A nanobody against the sulfite dehydrogenase subunit SorB

The site on SorB, the cytochrome subunit of a sulfite dehydrogenase from Pseudomonadota, posed a problem of mixed chemistry. It consisted mostly of loops, where nonpolar proline, isoleucine and methionine side chains lay beside glycines and exposed peptide groups. A binder had to cover the nonpolar surface without leaving the polar backbone short of partners.

Target sequence: MKKYLVAAVSVFVFSTQAYAQEQGRELFLTGAKPIACAVCHTLADAGSAGAIGPDLDELKPGKEQILKVMKEGMGAMPSFAQTMSDEERDAVATYVSSVAGQ

Starting nanobody sequence: QVQLQESGGGLVQAGGSLRLSCAASGTIFRVFDVGWYRQAPGKERELVASIILGIIIYYADSVKGRFTISRDNAKNTVYLQMNSLKPEDTAVYYCAVRVALPYDPYGSTDYWGQGTQVTVSS

This is the structural model for those sequences.
Amino acid sequence: MKKYLVAAVSVFVFSTQAYAQEQGRELFLTGAKPIACAVCHTLADAGSAGAIGPDLDELKPGKEQILKVMKEGMGAMPSFAQTMSDEERDAVATYVSSVAGQ
Amino acid sequence: QVQLQESGGGLVQAGGSLRLSCAASGTIFRVFDVGWYRQAPGKERELVASIILGIIIYYADSVKGRFTISRDNAKNTVYLQMNSLKPEDTAVYYCAVRVALPYDPYGSTDYWGQGTQVTVSS
């Protein structure tokens, strides 16, 4: 009885984490609005080679830095504050910060 | 300085069409994006369509397939063709351009038009 409850909780937590990571990757590659991140950025984990913006594997930005720039924009990078939800921006920032430079 | 002037708004019945124009004048430094925004009464301004870095086109889901953004570089003018208009498209429509700062390639500034009213009656 108790062993099954522990197993169920572990499966649920793992499934939600995998979904969040995949959401961030999908947004990075194609889903981000107004423009997908992969168009401008290199990130090897995503298979992107965009060169308009900085190479994220070289920059290795932290999650808070990514969130700030996505909200405010920087130079040619537009703001994503009005076109993506807080959850969507968080998913991208989590993904990028976890895989950049790997 | 950049000045933007919208025109082409008005009253139209549902299912109708309008073409908005945004004429730019003044000294225009490098343009990062140009776009159409709208604001309905009591709502926040929203991005409707944009041309990013001169080549990438974005549309909001609510207008995709009905609205078309385009530009005529010879006239420094951006257009928004609005087809199959609905009452929920009623808003003040603004054009805006985001340009580079002359001495800071990581900064930008926005210029906005005064807006043109679009009213779609049922």

Residues are numbered sequentially along each chain, without an antibody numbering scheme. All structures and all gains, losses and ties described here were computed rather than measured.

At the start, the nanobody's CDR2 lay against target K33, P34, I35, I52 and T83, while CDR1 and CDR3 met the target loop at M74, G75 and A76. Framework D61 formed a salt bridge with target K33. Each trial was built on and compared with the best design so far, called the reference.

Trial 1. The first mutation was I to P at position 56 in CDR2, where the isoleucine had rested on target I35. Predicted binding of this variant was far weaker than that of the reference, and it was dropped. No reliable placement on the target emerged. Proline lacks a backbone NH and restricts the chain, so it may have distorted the loop.

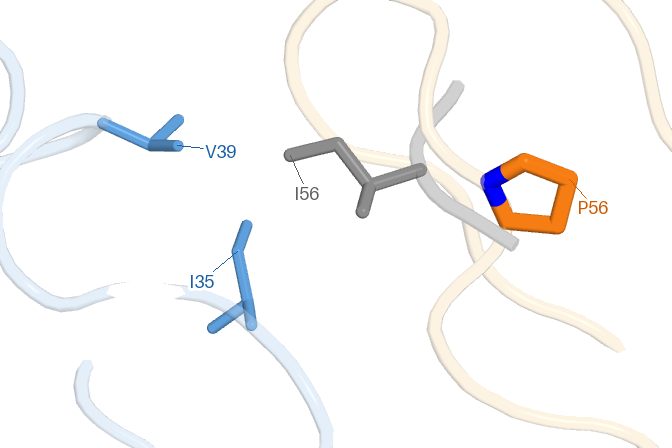
I to P at position 56 near target I35 and V39, with the old side chain gray, the new one orange and target residues blue. Dashes in these pictures mark polar contacts in a single prediction; some don't hold up in repeat predictions, and the text doesn't count them.

Trial 2. The same isoleucine, in contact with target I35, was mutated again, I to W at position 56. The complex was predicted to be more stable, and the variant became the reference. Tryptophan kept the contact with I35 and also reached target V39 and I52. Its broad indole ring probably covered a nonpolar patch too wide for isoleucine.

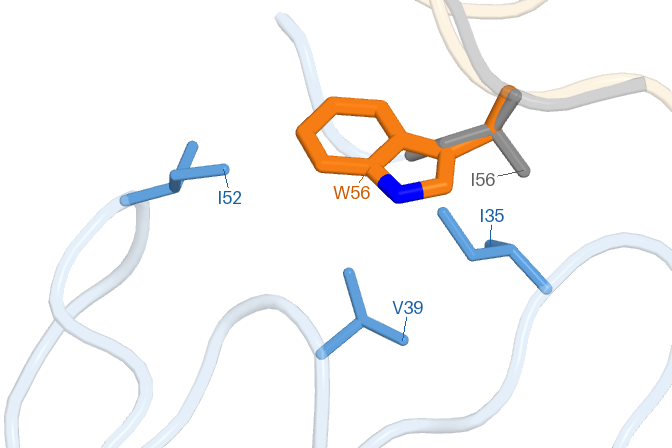
I to W at position 56, with target I35, V39 and I52.

Trial 3. In CDR1, the mutation was D to I at position 33, where the aspartate had only grazed target P78. In silico this looked like a downgrade, and it was not kept. Isoleucine settled against P78, and binder L53 gained contact with target A76. Meanwhile binder R98 in CDR3 moved its hydrogen bonds from the backbone of target G75 and A76 to that of E72 and M77. This rearrangement may have cost more than the added packing returned.

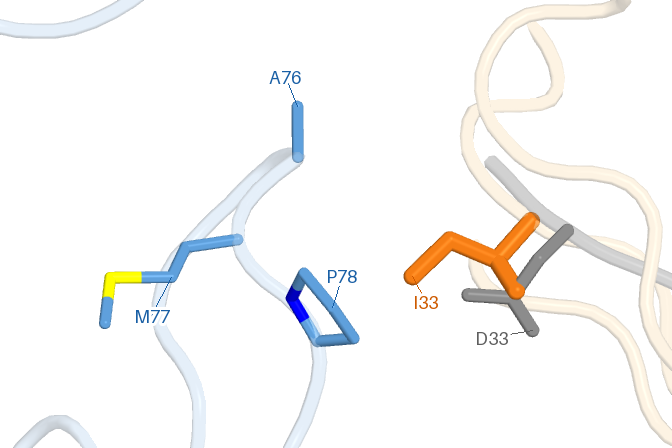
D to I at position 33, with target A76, M77 and P78.

Trial 4. The mutation Y to L at position 58 removed a CDR2 ring that had lain against target K33, P34 and T83. The predicted consequence was greatly weakened binding, so tyrosine stayed. The variant could not be positioned with confidence. Leucine is nonpolar but has neither the flat face nor the reach of tyrosine, and probably could not span the three residues.

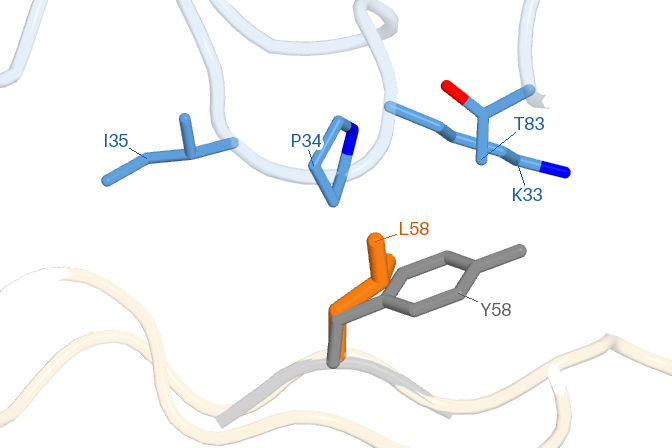
Y to L at position 58, with the variant laid onto the earlier design's pose beside target K33, P34, I35 and T83.

Trial 5. Three mutations came together: Y to F at position 58, R to Q at position 98 and P to L at position 105. The tyrosine had contacted target K33, P34 and T83, the arginine had hydrogen-bonded to the backbone of G75 and A76, and the proline had brushed G75. The computed effect on binding was a large reduction, and all three were discarded. No dependable complex was obtained. A hydroxyl, a charged donor and a loop constraint had vanished at once, so the loss could not be assigned to any one.

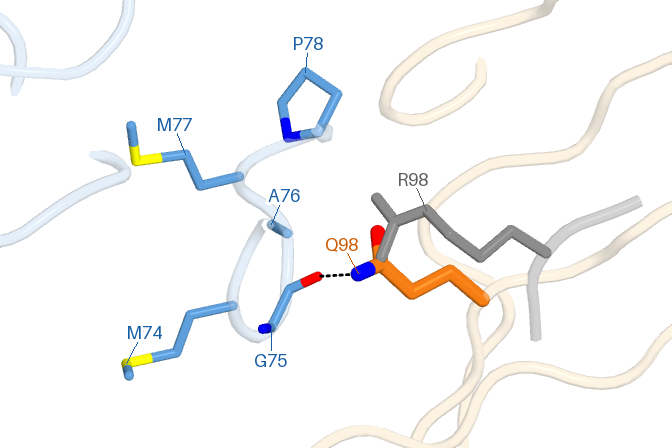
R to Q at position 98, with the target loop from M74 to P78.

Trial 6. The mutation Y to K at position 106 replaced a CDR3 residue that had leaned on target M74 and shared a backbone-to-backbone hydrogen bond with G75. It was predicted to weaken binding severely and was set aside. The binding mode became uncertain. Lysine could in principle make the same backbone bond, which suggested that the loss lay in the ring's fit against methionine or in the added charge.

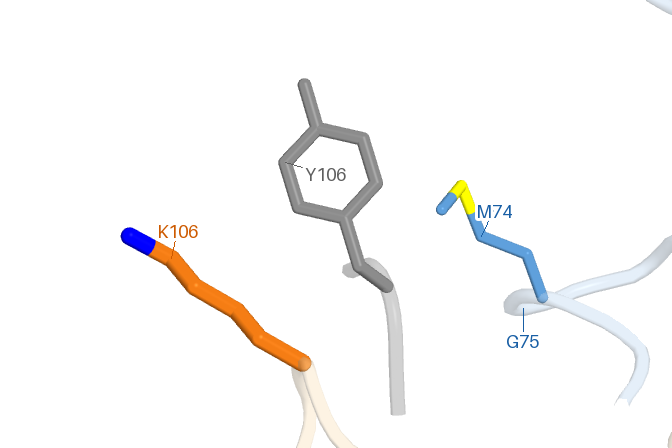
Y to K at position 106, with the variant superimposed on the earlier pose beside target M74 and G75.

Trial 7. The aspartate at the edge of target P78 was mutated D to S at position 33. This variant's modelled binding was weaker than that of the reference, which stood. Serine made no lasting contact, although binder S108 came to rest on target G75. Binder R98 again lost its bonds to G75 and A76 and gained one to E72. Since two dissimilar replacements displaced it, the aspartate may have helped to orient the arginine.

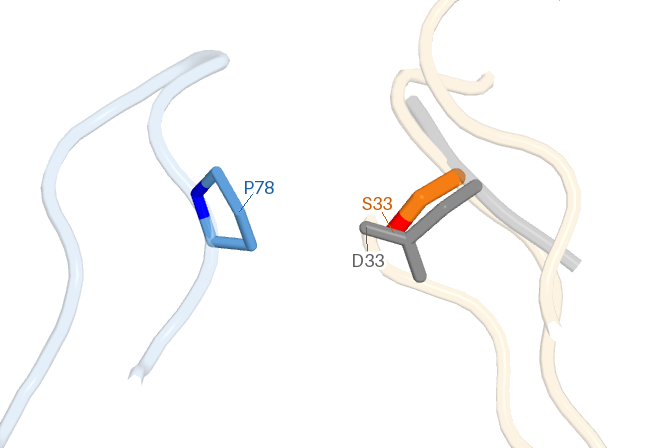
D to S at position 33, with target P78.

Trial 8. This trial combined S to D at position 50, Y to L at position 58 and Y to K at position 106. The CDR2 serine had skimmed target P34, Y58 had met K33, P34 and T83, and Y106 had engaged M74 and G75. The complex was computed to be far less stable, and nothing was retained. No credible pose was found. Each tyrosine mutation had caused such a loss alone, so the aspartate's effect remained unknown.

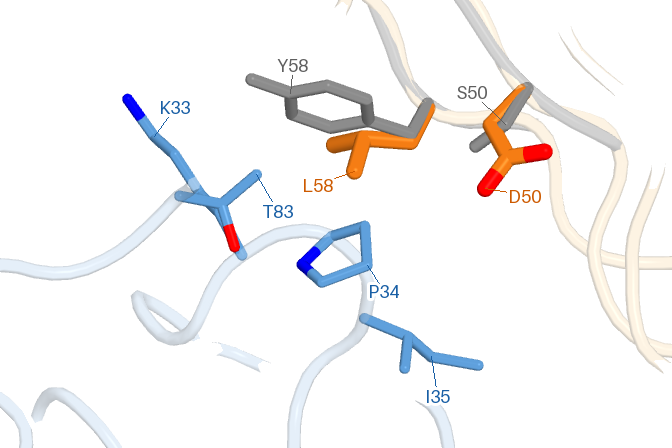
Y to L at position 58 and S to D at position 50, overlaid on the earlier pose with target K33, P34, I35 and T83.

Trial 9. The mutation Y to I at position 58 again replaced the ring lying on target K33, P34 and T83. Computationally this was a major downgrade, and the reference was unchanged. As with leucine, the nanobody had no well-defined position. Hydrophobicity alone appeared insufficient here.

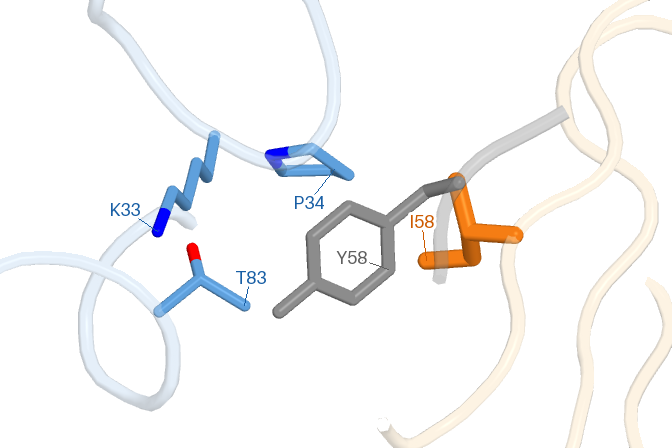
Y to I at position 58, with target K33, P34 and T83.

Trial 10. The mutation D to I at position 33 was paired with I to R at position 55 in CDR2. The aspartate had grazed target P78, and the isoleucine had made no persistent contact. The predicted consequence was strengthened binding, and the double mutant became the reference. Binder I33 lay against P78, L53 against A76 and S108 against G75. Binder R98 traded G75 and A76 for the M77 backbone, this time without bonding to E72. Only R55 distinguished this variant from trial 3, so it made the difference in this background. Yet it formed no stable contact with the target, and its benefit remained unexplained.

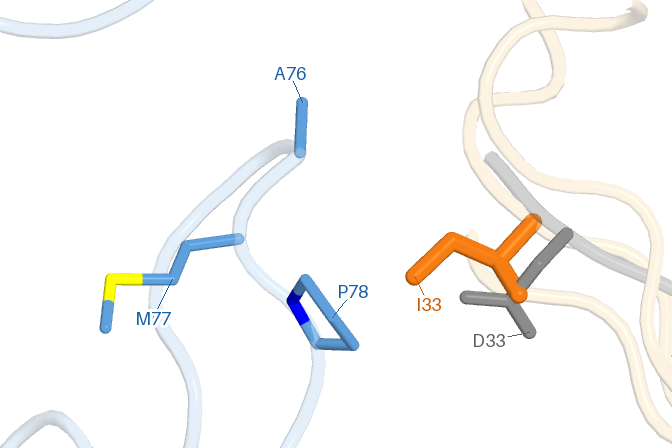
D to I at position 33, with target A76, M77 and P78.

Trial 11. Two CDR3 neighbors were mutated, Y to P at position 106 and G to S at position 107. The tyrosine had contacted target M74 and the G75 backbone, and the glycine had lightly touched G75. The expected effect on binding was a steep reduction, and neither mutation was kept. No trustworthy arrangement emerged. Proline removed both the ring and the backbone NH, a plausible cause, although the serine may have contributed.

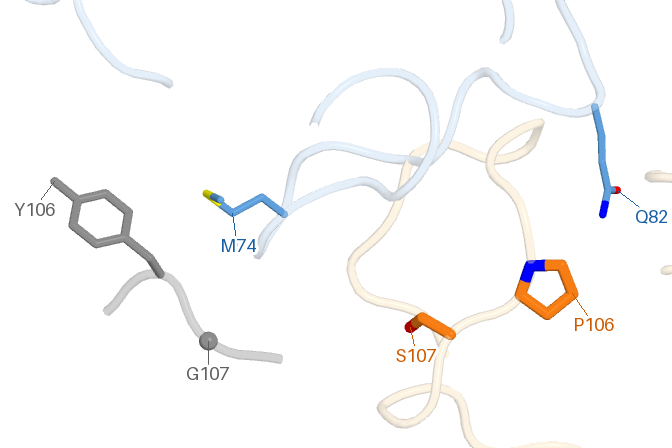
Y to P at position 106 and G to S at position 107, placed on the earlier pose with target M74 and Q82.

Trial 12. Each CDR received a mutation: F to Y at position 32, S to L at position 50 and G to L at position 107. The phenylalanine had covered target G75 and A76, while the serine and glycine had made glancing contact with P34 and G75, respectively. Together the mutations were predicted to strengthen binding, and the variant became the reference. Y32 kept the old contacts, L50 pressed against P34, and L107 made no sustained contact. Binder R98 regained its bond to the G75 backbone, framework R45 gained a backbone hydrogen bond to target Q82, and S108 left G75. Fuller burial of the proline and the added bonds may have helped, but no mutation was tested alone.

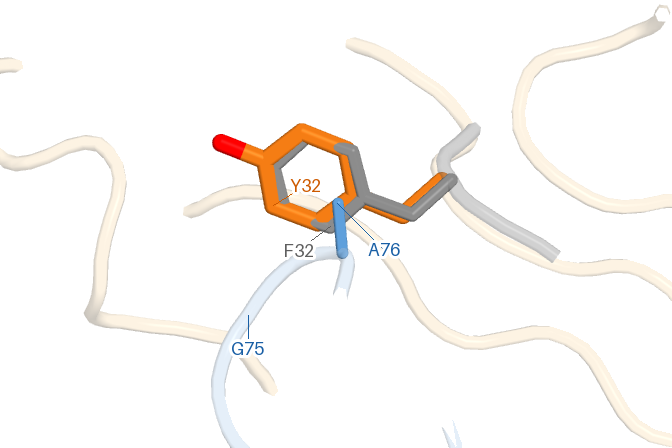
F to Y at position 32, with target G75 and A76.

Trial 13. In CDR1, Y to V at position 32 accompanied I to L at position 33. The tyrosine had rested on target G75 and A76, and the isoleucine on P78. Predicted binding was about on par with that of the reference, which was retained. V32 touched only A76, and L33 kept the contact with P78. This region seemed tolerant of nonpolar shape, unless the two effects cancelled.

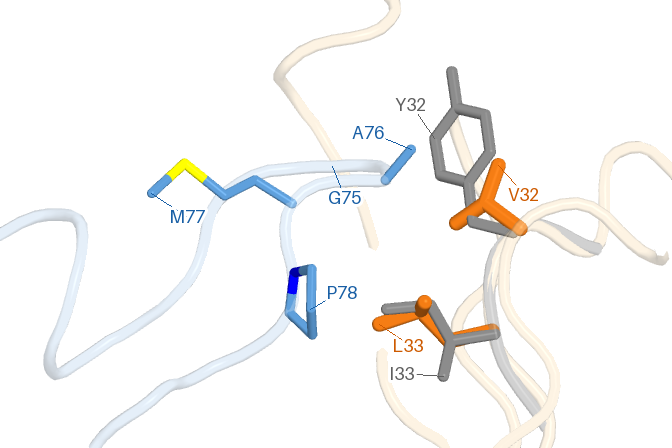
Y to V at position 32 and I to L at position 33, with target G75, A76, M77 and P78.

Trial 14. The mutations were Y to G at position 58 and Y to N at position 106. The first ring had contacted target K33, P34 and T83, and the second M74. The modelled complex was much less stable, and both tyrosines stayed. G58 only brushed P34, and N106 scarcely reached M74. Binder I52 lost target P34, and W56 lost I35. Framework L47 exchanged a backbone hydrogen bond to Q82 for contact with P34 and T83, while binder I33 gained A76. Without the two rings, the nanobody apparently shifted into a poorer fit.

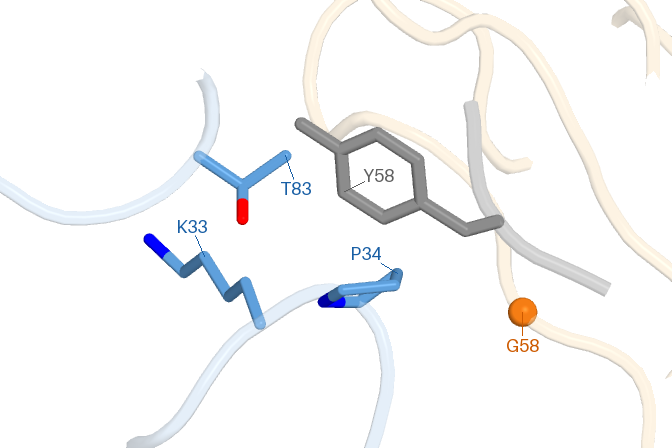
Y to G at position 58, with target K33, P34 and T83.

Trial 15. In CDR2, I to R at position 52 was combined with W to F at position 56. The binder's I52 had touched target P34, I35 and P78, and its W56 had covered target I35, V39 and I52. In silico this looked like a severe downgrade, and it was dropped. The position of the nanobody could not be established. A charge among nonpolar residues was the likelier cause, but the smaller ring could have shared the blame.

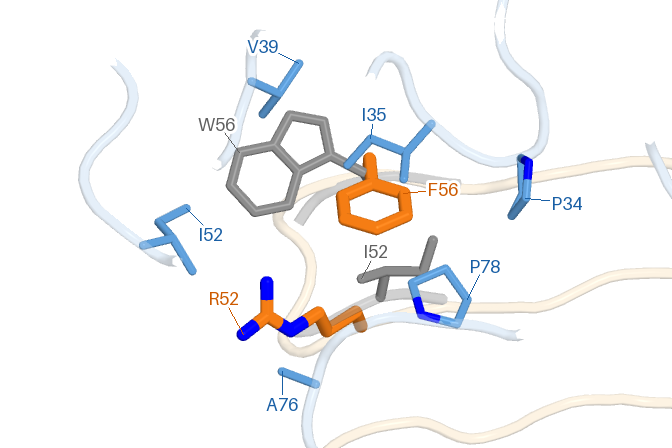
I to R at position 52 and W to F at position 56, overlaid on the earlier pose with target P34, I35, V39, I52, A76 and P78.

Trial 16. The mutation R to Y at position 98 removed the side chain that had hydrogen-bonded to the backbone of target G75 and M77. The computed consequence was weakened binding, and arginine was kept. Tyrosine found no regular partner, although binder S108 returned to G75. A single hydroxyl on a rigid ring probably could not replace the several donors of a guanidinium group.

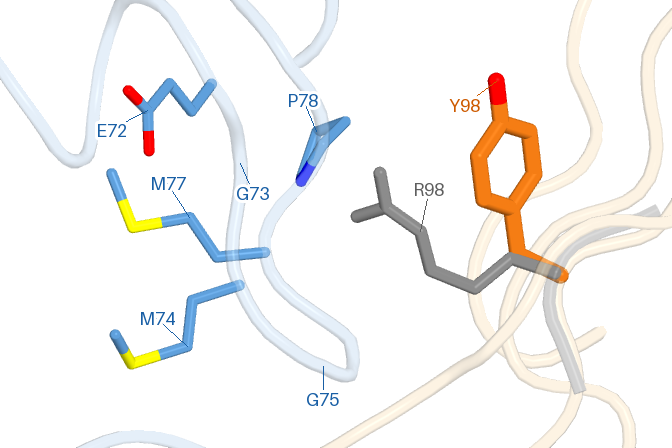
R to Y at position 98, with target E72, G73, M74, G75, M77 and P78.

The best design overall came from trial 12. It carried Y32, I33, L50, R55, W56 and L107, had a confidently modelled interface, and was predicted to bind far better than the starting nanobody.

Final sequence: QVQLQESGGGLVQAGGSLRLSCAASGTIFRVYIVGWYRQAPGKERELVALIILGRWIYYADSVKGRFTISRDNAKNTVYLQMNSLKPEDTAVYYCAVRVALPYDPYLSTDYWGQGTQVTVSS

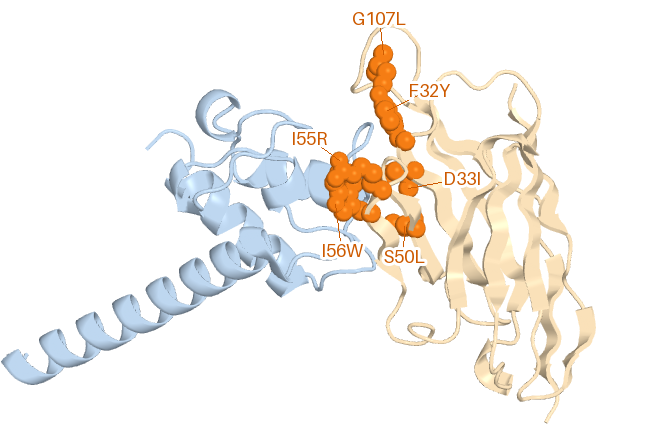
The whole final complex, with the target pale blue, the binder pale orange and the side chains that differ from the start as orange spheres.

For this target, the predictions favored a broad nonpolar CDR2 surface: tryptophan at 56 over target I35, V39 and I52, tyrosine at 58 across K33, P34 and T83, and aliphatic residues at 50, 52 and 53 beside them. In CDR3 they favored tyrosine at 106 against target M74 and arginine at 98 as a donor to the G75 and M77 backbone. Framework R45 and L47 bonded to target Q82, and D61 paired with K33, though none was varied. Binder positions 32 and 33 accepted more than one shape over target A76 and P78, but replacing D33 gave a predicted gain only in the company of R55. The predictions argued against proline at 56, nonaromatic residues at 58 or 106, loss of the arginine at 98 and, less certainly, a charge at 52.